# Fitting a Small Protein to the Surface of Ribonuclease VapC40

## The surface under the binder

The patch of target covered here is built from helices and the loops beside them. Much of it is greasy, made of small alanines and valines with a few larger side chains, but charged groups sit among them. A good partner therefore has to fill shallow hydrophobic ground and also answer those charges.

The target is ribonuclease VapC40 from Mycobacterium tuberculosis, the toxin half of a toxin–antitoxin pair. The binder is a minibinder of 82 residues. Every structure and every outcome below was computed; none was measured at the bench.

Target sequence: MIAPDTSVLVAGFATWHEGHEAAVRALNRGVHLIAHAAVETYSVLTRLPPPHRIAPVAVHAYLADITSSNYLALDACSYRGLTDHLAEHDVTGGATYDALVGFTAKAAGAKLLTRDLRAVETYERLRVEVELVT

Starting binder sequence: QNVVKITYKGDSSAKATLKEARKKFAKRLNISPKDVKYAGLLIRKKSGSIAAKIASDSFEEPTDAKGWEDGDTIIFVFQKKN

On the target, one helix offers V57, A58, A61, Y62, D65 and I66, and another offers H20, V24, L27 and N28. G12 and F13 end a third helix, which runs into a loop of A14, T15 and W16. A second loop carries P51, H52, R53, I54 and A55.

In the starting design, the binder's L42 and V77 lay against the alanine-rich helix, with N2 and Q79 touching V57. Binder R44 formed a salt bridge with target D65. From the binder's long loop, I50 reached target I66 and I54 reached target F13.

Each design below altered the reference, meaning the best design so far. The change and the old contacts come first, so there is time to guess before reading on.

## The long loop and the central strands

The first change was I54E, in the binder's long loop. The isoleucine had packed against target F13. The design ranked better and became the reference. E54 made only glancing contact with target T15 and W16, while neighboring K53 gained packing and a backbone hydrogen bond at F13, and I50 reached L27. A charged side chain may simply suit this polar, partly open spot better than a greasy one.

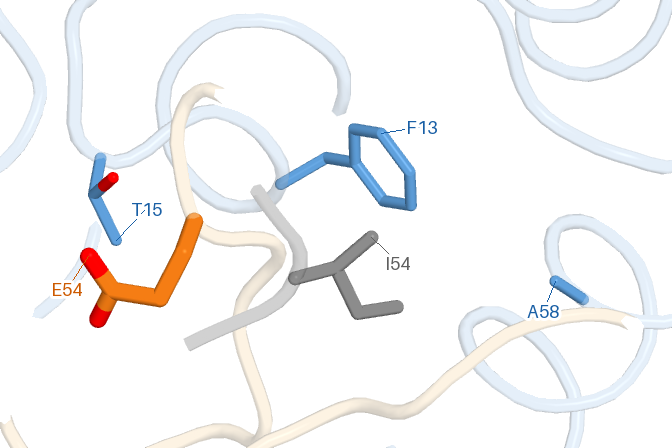
Close-up of I54E, with the old side chain in gray, the new one in orange and target residues F13, T15 and A58 in blue. Each close-up shows one of several predicted models, with close polar atoms joined by dashes; the text counts only contacts that most of the models share.

L42F came next, on a central strand of the binder, where leucine packed on target A61 and Y62. This design ranked worse, and the reference stayed. F42 kept both contacts and added D65, but the loop lost I50's packing on L27 and two backbone hydrogen bonds from K53, to F13 and T15. The larger ring was perhaps accommodated only at the loop's expense.

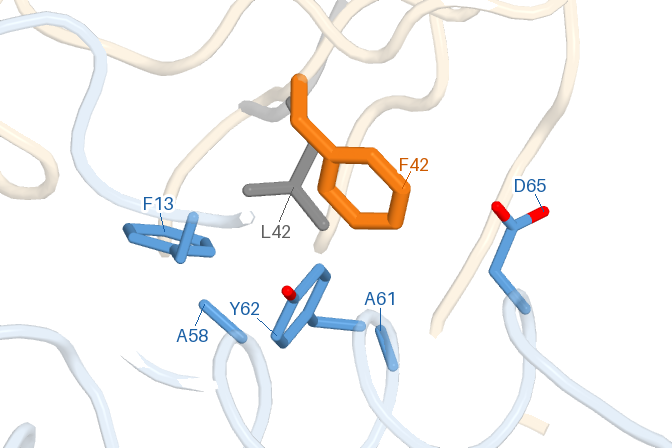
Close-up of L42F with target residues F13, A58, A61, Y62 and D65.

V77Y altered a neighboring strand, where valine packed on target V57 and A58. The design ranked far worse and was set aside. The model settled on no dependable placement, so there are no new contacts to read. Tyrosine's bulk was probably too much for a spot facing such small side chains.

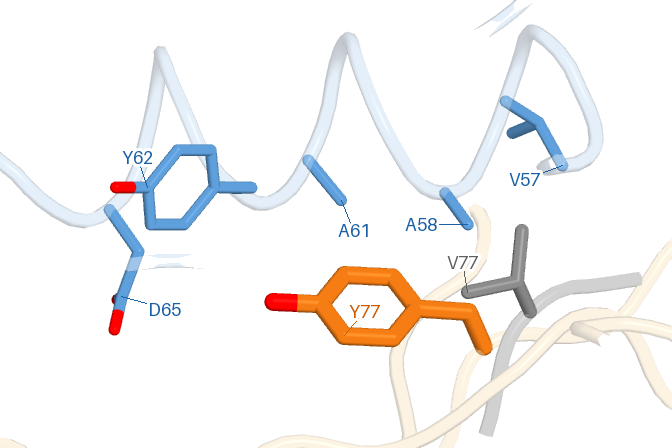
Close-up of V77Y with target residues V57, A58, A61, Y62 and D65.

I50Q returned to the loop. Isoleucine had packed on target L27 and Y62, while its backbone hydrogen-bonded to N28. The design ranked worse, leaving the reference as it was. Q50 kept the backbone bond and touched L27 and I66, but elsewhere A55 lost its packing on W16 and D57 its packing on R53. A polar side chain is likely a poorer match for these mostly greasy neighbors.

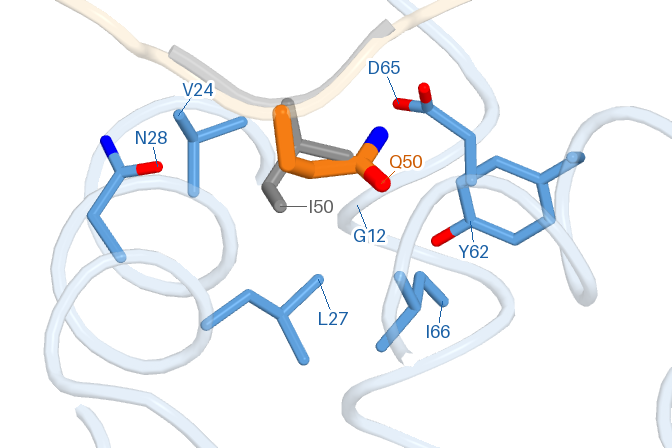
Close-up of I50Q with target residues G12, V24, L27, N28, Y62, D65 and I66.

L42V went back to the central strand, trading the leucine on A61 and Y62 for a shorter relative. It ranked far worse, so leucine stayed. Again the model gave no placement reliable enough to interpret. Valine is still hydrophobic, which suggests that reach matters here as well as greasiness.

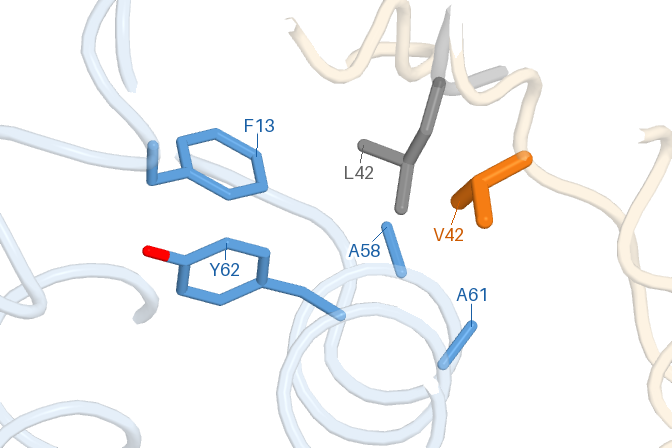
Close-up of L42V with target residues F13, A58, A61 and Y62.

## The loop's far end and the outer strands

F59E changed the far end of the long loop, where the binder's phenylalanine lay against target R53. The design ranked worse and was not carried forward. E59 held no lasting contact with the target, despite a charge opposite to arginine's. The K5 salt bridge with D65 and K53's backbone bonds to F13 and T15 also disappeared. Losing the broad aromatic surface over R53 may be part of the cost.

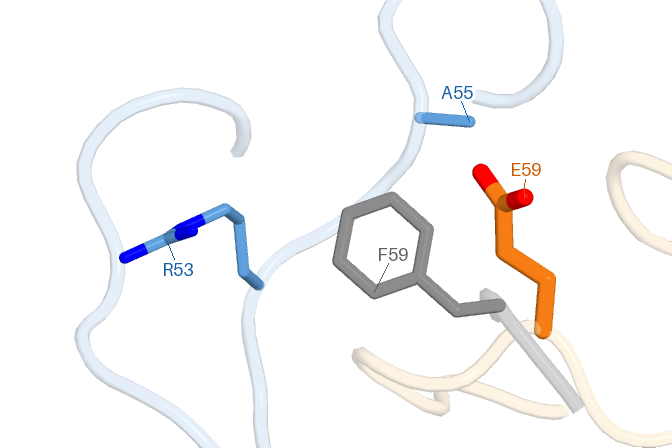
Close-up of F59E with target residues R53 and A55.

K5M was made on the binder's first strand, where lysine formed a salt bridge with target D65. This design also ranked worse, and K5 remained. M5 found no stable partner on the target, and contacts from I50 to L27 and from K53 to F13 were lost as well. Methionine has no charge with which to answer the aspartate, a plausible reason for the drop.

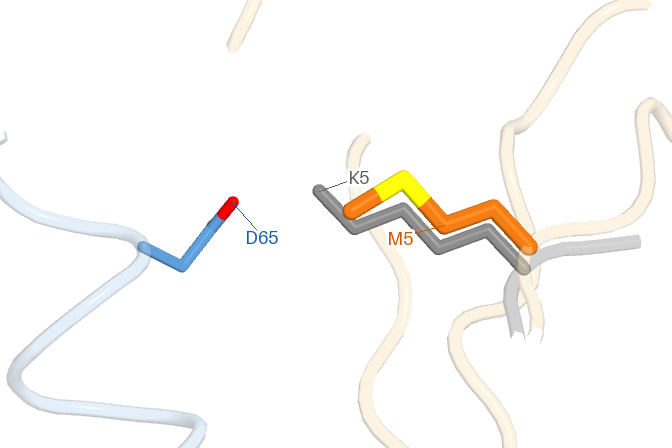
Close-up of K5M with target residue D65.

F59P revisited the phenylalanine over target R53, this time with a compact, rigid residue. The result ranked lower than the reference, which was kept. P59 made no lasting contact. Binder A52 gained packing on F13, but I50 lost L27 and K53 lost its contacts with F13. As with glutamate, the aromatic face was gone.

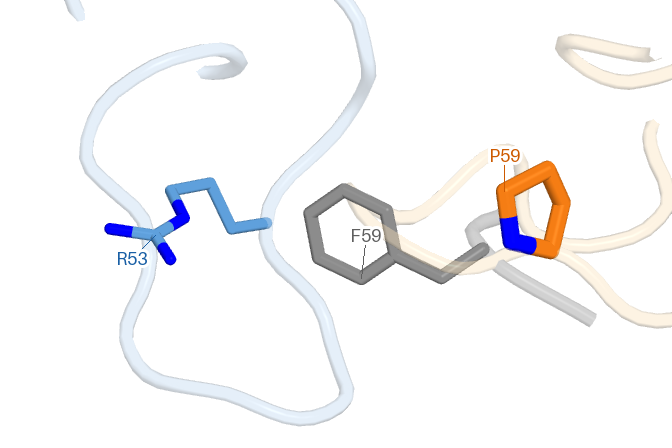
Close-up of F59P with target residue R53.

I75Y altered an outer strand position, where isoleucine only grazed target D65. The design ranked far worse and was dropped. No trustworthy placement emerged. So slight an old contact does not explain so large a fall; the added bulk may have upset the binder itself, but that is a guess.

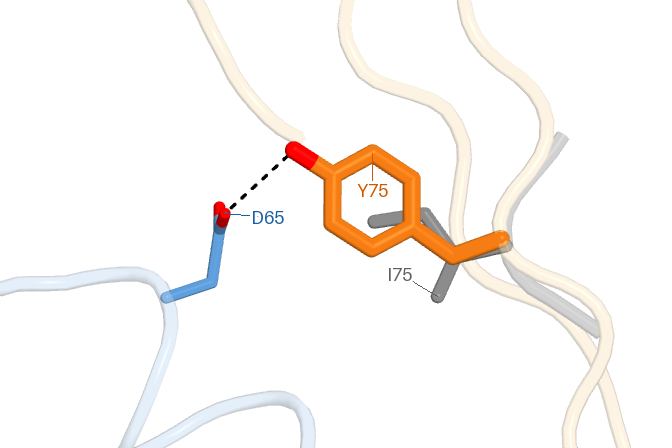
Close-up of I75Y with target residue D65.

## The loop against F13, T15 and R53

K53T acted on the binder residue just before E54. The lysine shared backbone hydrogen bonds with target F13 and T15, and its side chain packed on F13, W16 and I54. The design ranked far better and became the new reference. T53 kept the backbone pairing and packed on F13 and A14. Nearby, A55 gained a backbone hydrogen bond to W16, and S56 gained packing on H52 and a backbone bond with R53, though two other loop contacts were lost. A smaller side chain probably let the loop sit more comfortably.

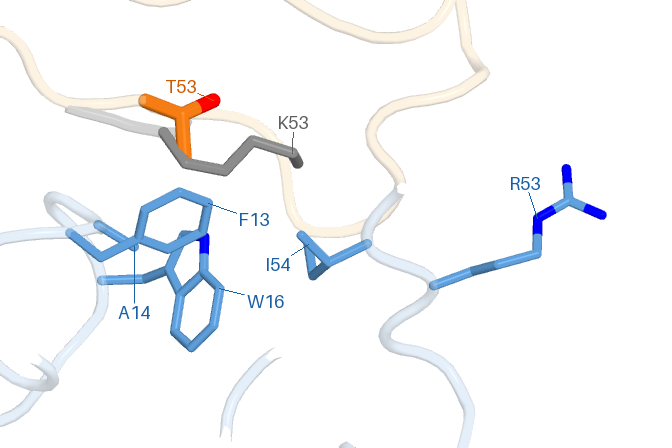
Close-up of K53T with target residues F13, A14, W16, R53 and I54.

E54I put isoleucine back at position 54, now beside T53. The glutamate had packed on target T15. The design ranked far worse, and E54 stayed. I54 held no lasting contact, and both the K5 salt bridge with D65 and A55's bond to W16 were lost. With either residue at 53, then, the predictions placed glutamate above isoleucine, in keeping with a preference for a charged group here.

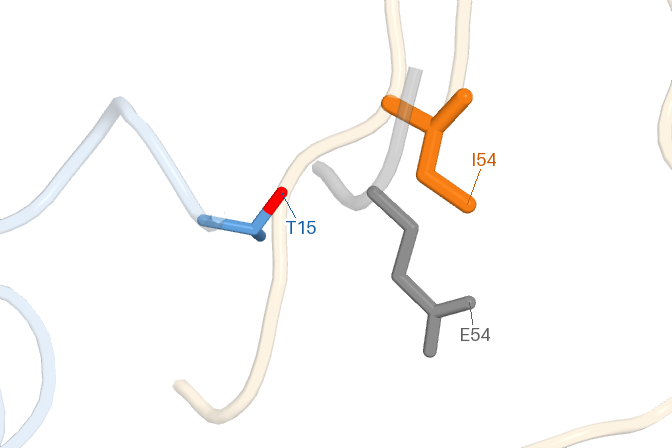
Close-up of E54I with target residue T15.

A39S swapped one small residue for another on the central strand, where alanine lightly brushed target A55, V57 and A58. The design ranked about the same, and the reference was unchanged. S39 brushed the same three residues, though N2 lost its packing on V57. The two side chains are close in size, which fits the near tie.

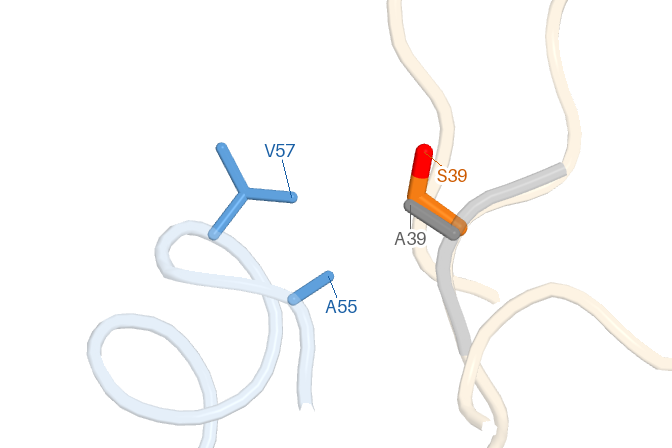
Close-up of A39S with target residues A55 and V57.

D57N removed a charge while barely altering size. The aspartate packed on target R53 and formed a salt bridge with it. The design ranked far worse, so D57 was retained. N57 only skimmed P51; S49 lost its hydrogen bonds to N28, and T53 lost its backbone bond with F13. Asparagine cannot supply the negative charge that R53 appears to call for.

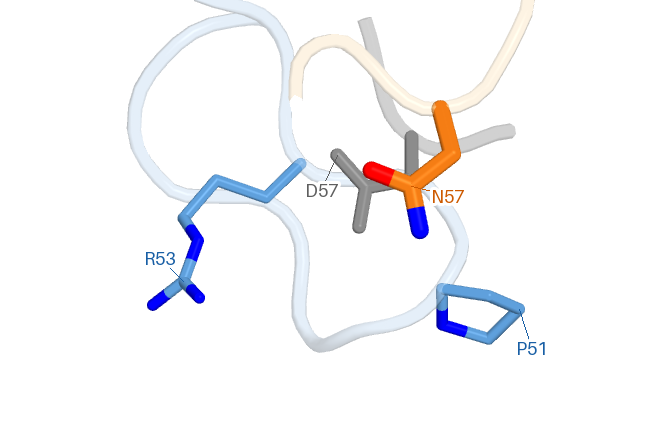
Close-up of D57N with target residues P51 and R53.

T53W tested a large aromatic in place of the threonine that packed on target F13 and A14 and shared backbone bonds with F13 and T15. It ranked far worse, and T53 was kept. W53 still packed on F13, but the backbone bonds were gone, as were I50's packing on L27 and E54's on T15. The size of tryptophan likely pushed the loop out of its best fit.

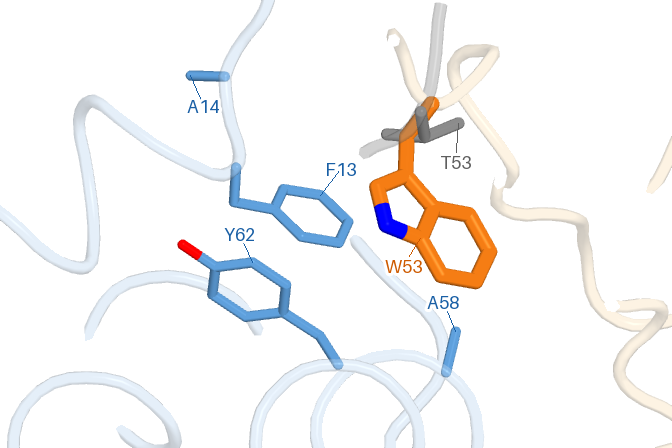
Close-up of T53W with target residues F13, A14, A58 and Y62.

## The strand and the loop, revisited

L42D placed a charge where leucine packed on target A61 and Y62. The design ranked far worse, leaving the reference in place. The model offered no firm placement. An acidic group is a poor match for a greasy contact, and with D65 close by, like charges may have added to the problem.

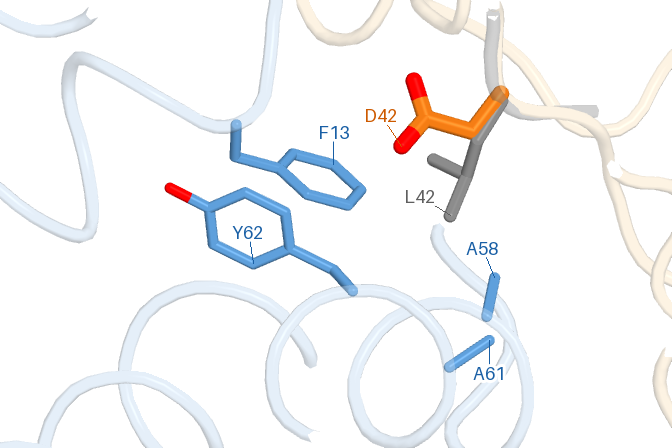
Close-up of L42D, with the variant laid onto the earlier design's pose, and target residues F13, A58, A61 and Y62.

I50Y enlarged the loop isoleucine, which by now packed on target V24 and L27 while its backbone bonded to N28. The design ranked worse and was not adopted. The whole binder shifted: Y50 packed on F13, Y62 and D65 and hydrogen-bonded to D65, while S49 lost its bonds to N28. New contacts did not make up for the old arrangement, perhaps because tyrosine was too big for the isoleucine's place.

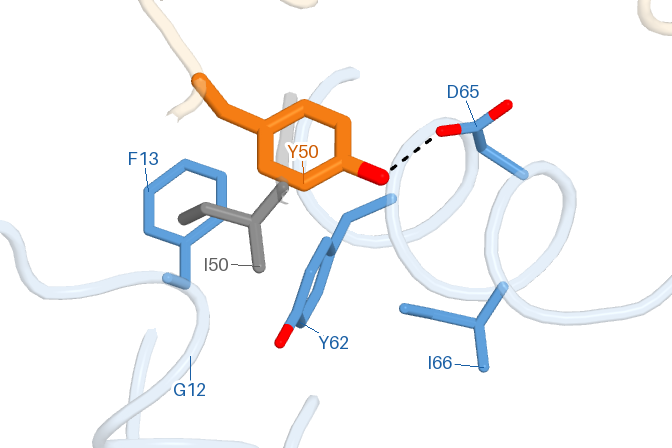
Close-up of I50Y, with the old binder laid onto the new pose, and target residues G12, F13, Y62, D65 and I66.

E54R reversed the charge at the position that packed on target T15. The design ranked far worse, and the glutamate stayed. R54 held no lasting contact. The K5 salt bridge with D65, S49's backbone bond to N28 and I50's packing on L27 were all lost, while F59 gained packing on target I54. Charge alone is evidently not enough; its sign seems to matter, though the contacts show no charged partner for E54.

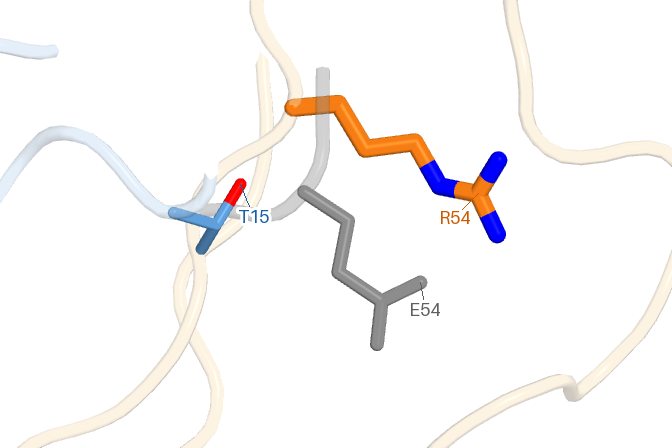
Close-up of E54R with target residue T15.

The best design overall was therefore the starting binder with I54E + K53T, and it ranked far better than the start.

Final binder sequence: QNVVKITYKGDSSAKATLKEARKKFAKRLNISPKDVKYAGLLIRKKSGSIAATEASDSFEEPTDAKGWEDGDTIIFVFQKKN

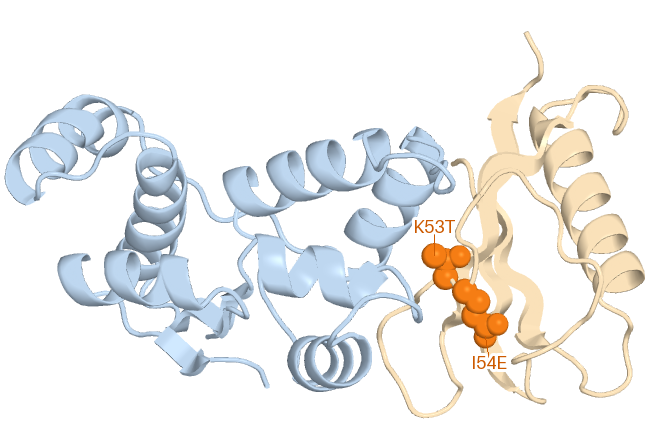
The whole final complex, with the target in pale blue, the binder in pale orange and the side chains that differ from the start as orange spheres.

## What this target wants from a binder

Against the alanine-rich helix, the predictions favor hydrophobic side chains of just the right size. Leucine at 42 outranked a larger ring, a shorter valine and an acid. Valine at 77 outranked tyrosine, and 39 accepted either alanine or serine. At 50, near L27, isoleucine outranked both glutamine and tyrosine.

Charges are favored where the target has an opposite one to meet. D57 answers R53, and K5 answers D65; neutral replacements ranked lower at both. F59 is best left aromatic over R53, since neither glutamate nor proline replaced it well.

In the loop facing F13 and T15, the predictions favor a small threonine at 53, above lysine and far above tryptophan, and a glutamate at 54, above isoleucine and arginine. The reason for glutamate's advantage remains uncertain.

The things to avoid are bulk in tight places, lost charge partners, and changes that disturb the loop's backbone bonds. I75 is a caution too: a residue that hardly meets the target can still be costly to change. R44, S49 and S58 also make polar contacts in the final model, but they were never varied, so their importance is untested.